# Fitting a nanobody to a bacterial VOC domain-containing protein

An aspartate on a helix of the target, a bacterial VOC domain-containing protein, met the starting nanobody with both a salt bridge and a hydrogen bond. The site also took in neighbouring loops and strands bearing histidines and hydrophobic side chains.

Target sequence: MEKKVVNWMEVNSPNAAEAFAFYSAVFGWTKSEVDMGEMGMYTMLHEAGKEEPFAGIMEMKGPDWEGIPPHWMTYFHTDDINSSCDKIKAAGGNIHHGPFEIPGTGMIAVCSDAHGAHFSLHQPTPQ

Starting nanobody: QVQLVESGGGLVQAEGSLRLSCLVSGDVSFYLSMGWYRQAPGKQREFVARINIYSVLTYADSVRGRFTISKDNSKKTLYLQMGSLQPEDTAVYYCRLGSYRDYWGQGTQVTVSS

That aspartate was the target's D64, held by the binder's R96 and S33. Numbering runs sequentially along each chain rather than by an antibody scheme. Every structure and outcome here was computed, and none was measured. A script made each variant from the best design so far, called the baseline.

## 1. Positions 33 and 53

Swapping S to Q at position 33 and I to T at position 53 scored far below the starting design. In CDR1, S33 had hydrogen-bonded to the target's D64, while I53 in CDR2 had rested against the target's H97. The variant could not be placed reliably, leaving its contacts unknown.

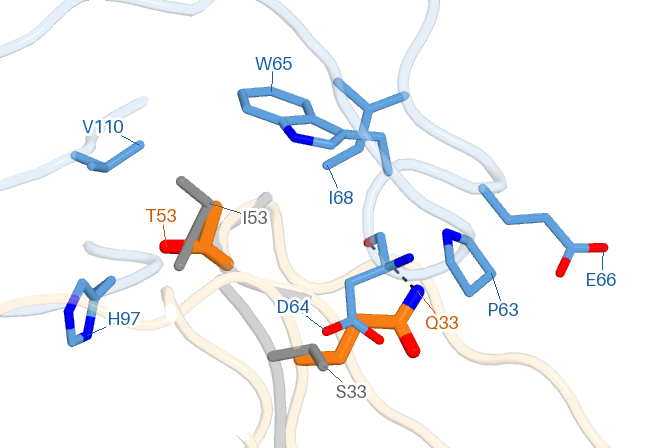
S to Q at position 33 and I to T at position 53, with old side chains gray, new ones orange and target residues, including D64 and H97, blue. The close-ups each come from a single predicted structure, whose polar contacts are dashed; a bond that most other predictions lack is treated as absent in the text.

## 2. Positions 28, 33 and 55

Together, V to L at position 28, S to P at position 33 and S to A at position 55 were expected to hurt badly. No dependable complex emerged. V28 had made no lasting contact, but the serines had hydrogen-bonded to the target's D64 and H96, and their replacements lacked hydroxyls.

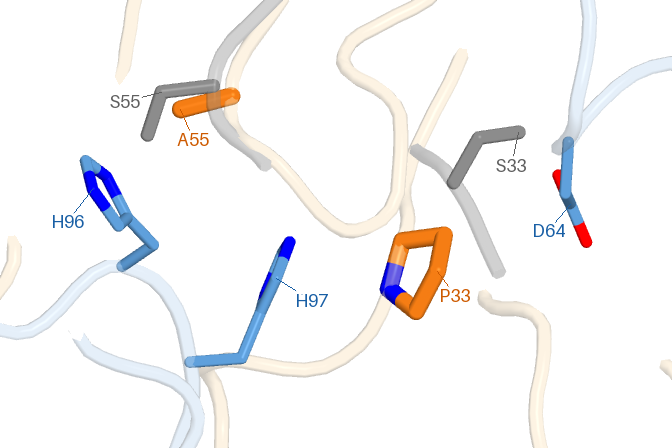
S to P at position 33 and S to A at position 55, near target D64 and H96.

## 3. Positions 52 and 53

With N to W at position 52 and I to M at position 53, the nanobody was predicted to bind far more weakly. N52 in CDR2 had hydrogen-bonded to the target's E66 backbone and touched its I68. Tryptophan may have been too bulky there, although the new arrangement was too uncertain to tell.

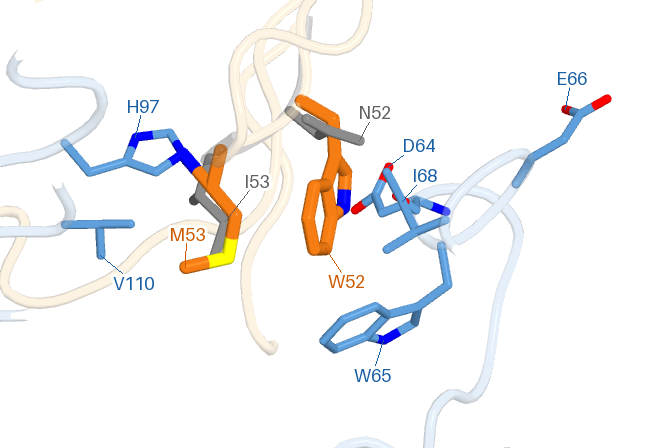
N to W at position 52 and I to M at position 53, near target E66, I68 and H97.

## 4. Positions 54 and 98

Changing Y to V at position 54 and G to K at position 98 scored below the baseline. Y54 had spanned the target's I68, H71, M73, V110 and H118, hydrogen-bonding to H71. Valine kept only I68 and H118, adding a backbone hydrogen bond to the latter. In CDR3, K98 leaned on the target's D64, apparently without making up for the missing ring.

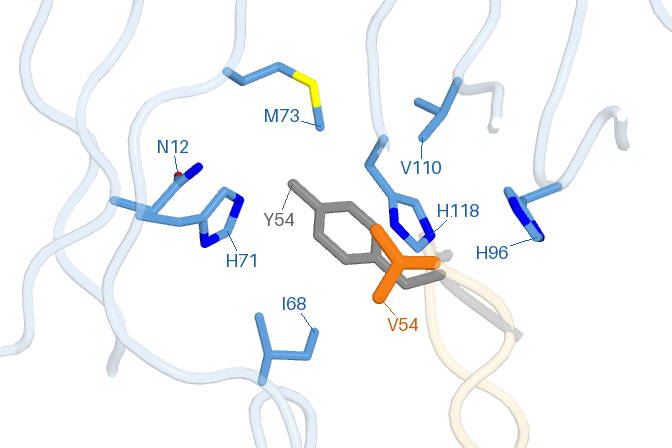
Y to V at position 54, among target I68, H71, M73, V110 and H118.

## 5. Positions 32, 54 and 56

A variant with L to P at position 32, Y to W at position 54 and V to I at position 56 was predicted to bind more tightly, and became the baseline. W54 covered the target's I68, P69, H71 and H118, giving up M73, V110 and the H71 hydrogen bond. P32 kept the target's W65 but left its D64, and I56 stayed against its G67.

Elsewhere, the binder's F30 reached the target's M58 and W65, and framework N73 bonded to the target's I95 backbone. Better nonpolar packing plausibly contributed, but no swap could be credited alone.

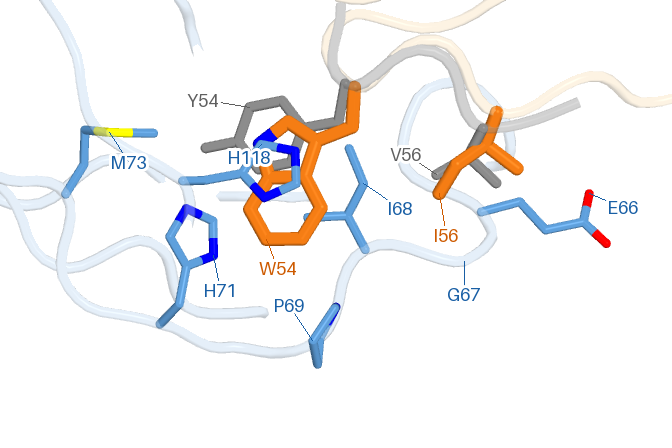
Y to W at position 54 and V to I at position 56, near target G67, I68, P69 and H71.

## 6. Positions 33, 54 and 101

The swaps S to R at position 33, W to T at position 54 and R to I at position 101 scored far below the baseline. No trustworthy placement was found. R101 had only grazed the target's E38, so crowding at its D64 or removing the ring from its I68 and H71 seemed likelier causes.

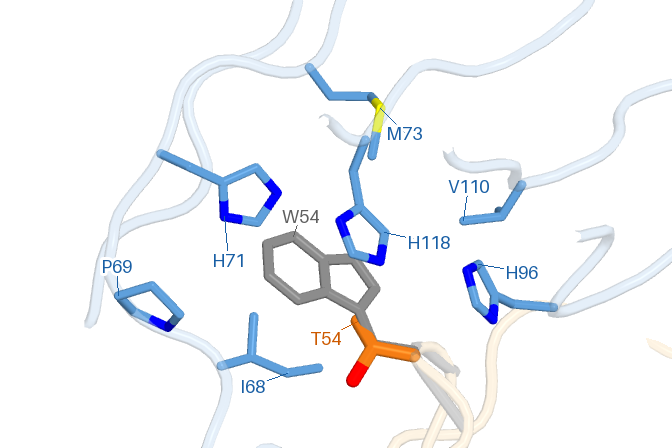
W to T at position 54, overlaid on the earlier pose beside target I68, H71 and H118.

## 7. Positions 29 and 33

Much weaker binding was predicted for S to I at position 29 with S to N at position 33. Residue 29 moved from the target's I102 to its P103. N33 still touched the target's D64 but lost the hydrogen bond. The binder's F30 and P32 both left the target's W65, and F30 also left its M58, suggesting that CDR1 had been displaced.

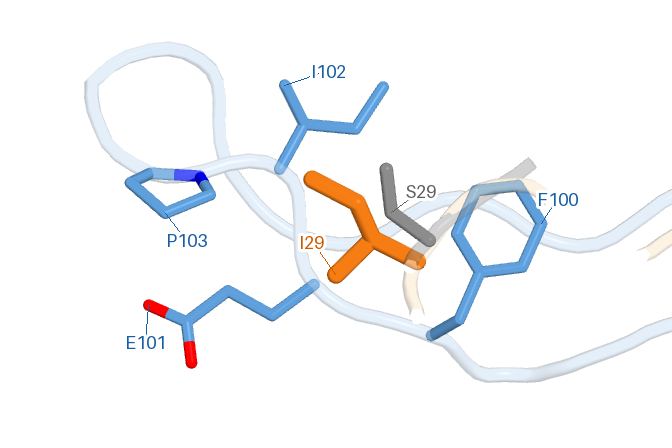
S to I at position 29, near target I102 and P103.

## 8. Positions 31, 55 and 56

Combining Y to R at position 31, S to T at position 55 and I to V at position 56 was expected to hurt. T55 and V56 preserved their predecessors' contacts. Y31 had lain on the target's H97, whereas R31 met its W65, which the binder's F30 and P32 no longer touched. Arginine may have disrupted that nonpolar packing.

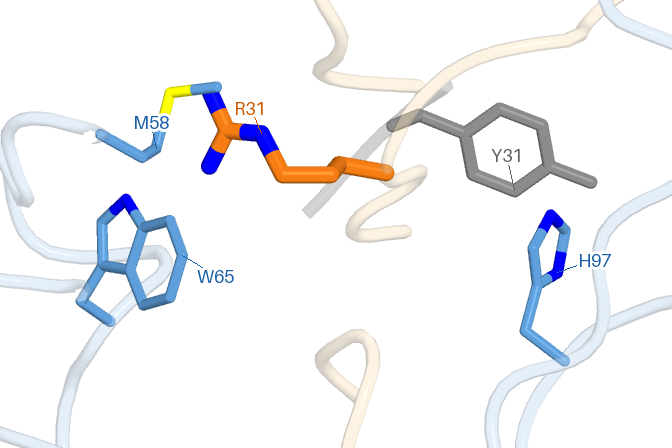
Y to R at position 31, with target M58, W65 and H97.

## 9. Position 33

On its own, S to G at position 33 scored above the baseline and was carried forward. Glycine gave up the hydrogen bond and scarcely reached the target's D64. However, the binder's P32 and R50 now pressed against D64, and N52 bonded to its backbone, though N73 lost its bond to the target's I95. Removing the side chain probably let its neighbours close around the aspartate, a gain that can outweigh a hydrogen bond.

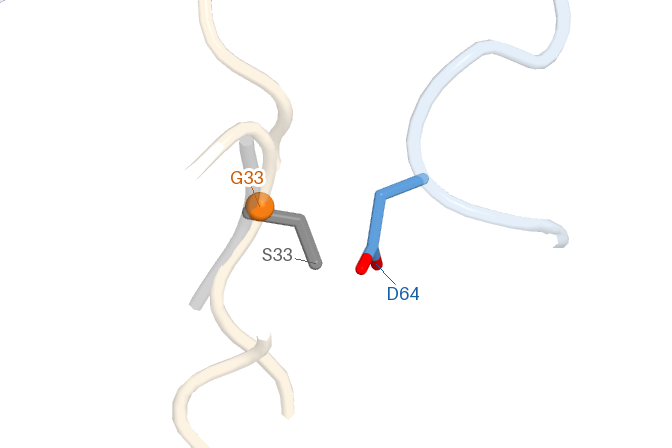
S to G at position 33, beside target D64.

## 10. Positions 58 and 98

The pair T to I at position 58 and G to S at position 98 was predicted to bind far more weakly. Both glancing contacts grew closer: I58 lay against the target's E66, and S98 hydrogen-bonded to its D64. The binder's R50 lost its bond to the target's P63 backbone, but the contacts did not fully explain so large a drop.

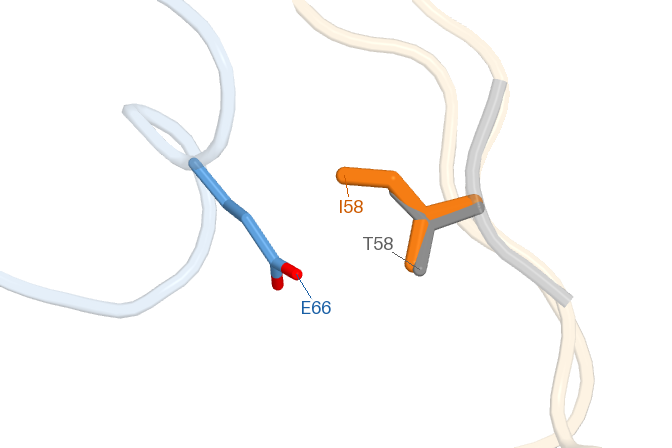
T to I at position 58, beside target E66.

## 11. Positions 52, 56 and 96

Swapping N to L at position 52, I to V at position 56 and R to S at position 96 was expected to hurt severely. The model settled on no convincing complex. Leucine's side chain could not reproduce N52's bonds to the target's D64 and E66 backbone, nor could serine replace R96's salt bridge with D64. Either loss might have mattered.

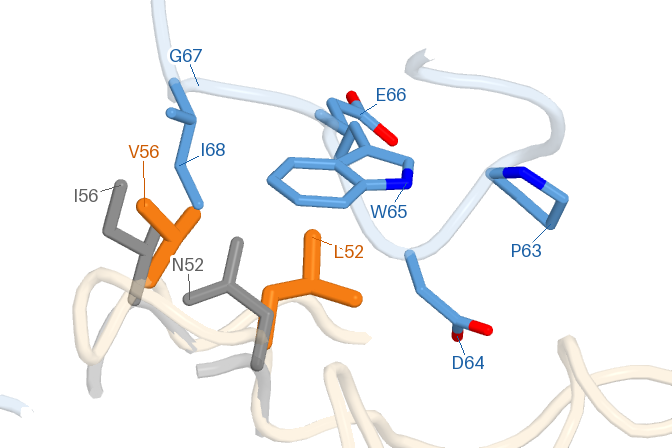
N to L at position 52 and I to V at position 56, overlaid on the earlier pose near target D64, E66 and G67.

## 12. Positions 29 and 50

With S to H at position 29 and R to H at position 50, the variant scored far below the baseline. Residue 29 extended its reach from the target's F100 to E101 and P103 as well. H50 hydrogen-bonded to the target's D64 but lost arginine's hold on P63 and its E66 salt bridge. The binder's N52 also lost its D64 bond, while the binder's D102 approached that like charge. Poorer charge pairing was a plausible cause.

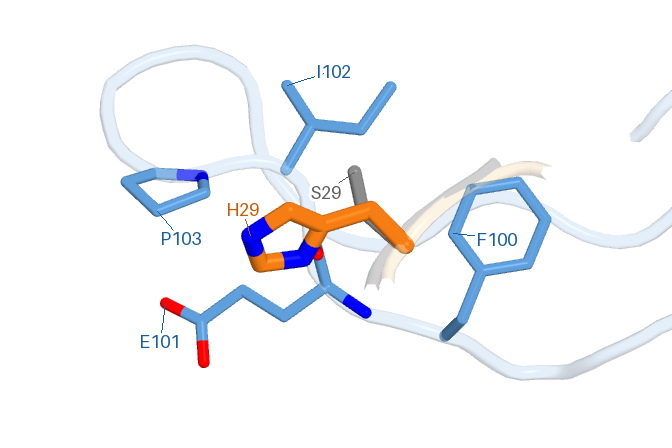
S to H at position 29, near target F100, E101 and P103.

## 13. Positions 29 and 31

Changing S to R at position 29 and Y to V at position 31 was expected to help, and both swaps entered the baseline. Residue 29 traded the target's F100 for its M39 and P103, nonpolar partners suited to arginine's long stalk. V31 stayed against the target's H97, and both new residues hydrogen-bonded to it through their backbones. The benefit may therefore have come from loop fit more than charge.

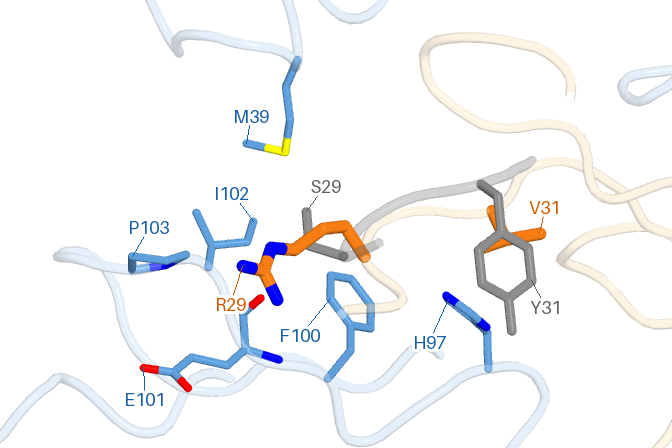
S to R at position 29 and Y to V at position 31, near target M39, H97 and P103.

## 14. Positions 50 and 58

Far weaker binding was predicted after R to Y at position 50 and T to G at position 58. The variant's placement was uncertain. T58 had merely brushed the target's E66, whereas R50 had formed a salt bridge with it, again pointing to the missing positive charge.

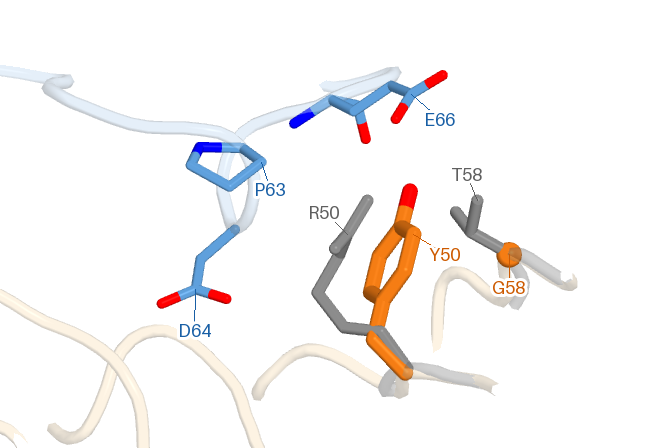
R to Y at position 50 and T to G at position 58, overlaid on the earlier pose near target P63, D64 and E66.

## 15. Positions 52, 53 and 54

A variant with N to F at position 52, I to F at position 53 and W to M at position 54 scored far below the baseline. It yielded no reliable structure. The swaps removed the amide that had bonded to the target's backbone, enlarged the residue facing its H97 and V110, and took the ring off its I68 and H71. Their effects could not be separated.

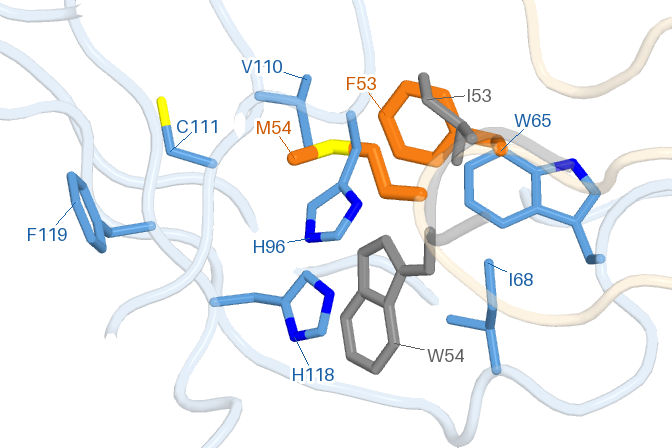
W to M at position 54 and I to F at position 53, overlaid on the earlier pose near target I68, V110 and H118.

## What the predictions favored

Variant 13 was the best overall and was predicted to bind far more tightly than the start. It carried R29, V31, P32, G33, W54 and I56.

Final nanobody: QVQLVESGGGLVQAEGSLRLSCLVSGDVRFVPGMGWYRQAPGKQREFVARINIWSILTYADSVRGRFTISKDNSKKTLYLQMGSLQPEDTAVYYCRLGSYRDYWGQGTQVTVSS

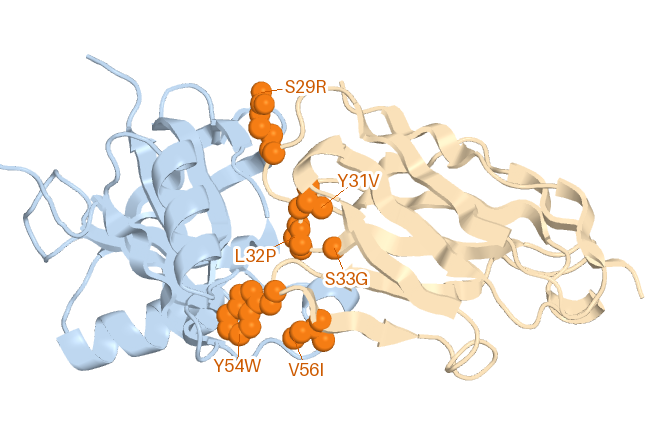
The final complex, with the target pale blue, the binder pale orange and side chains that differ from the start as orange spheres.

Around the target's acidic D64 and E66, the predictions favored binder arginines at 50 and 96, a compact hydrogen-bonding asparagine at 52, and glycine at 33. Only that glycine was tested alone, so the other preferences remained inferences.

Elsewhere they favored a large aromatic at 54, over the target's I68, P69, H71 and H118, and nonpolar F30 and P32 against its W65. The binder's R29, V31 and I53 gathered around the target's H97, while the hydroxyl-bearing S55 bonded to its H96.

The predictions argued against anything larger than serine at 33, hydrophobic replacements at 52, losing the ring at 54, or removing either salt-bridging arginine.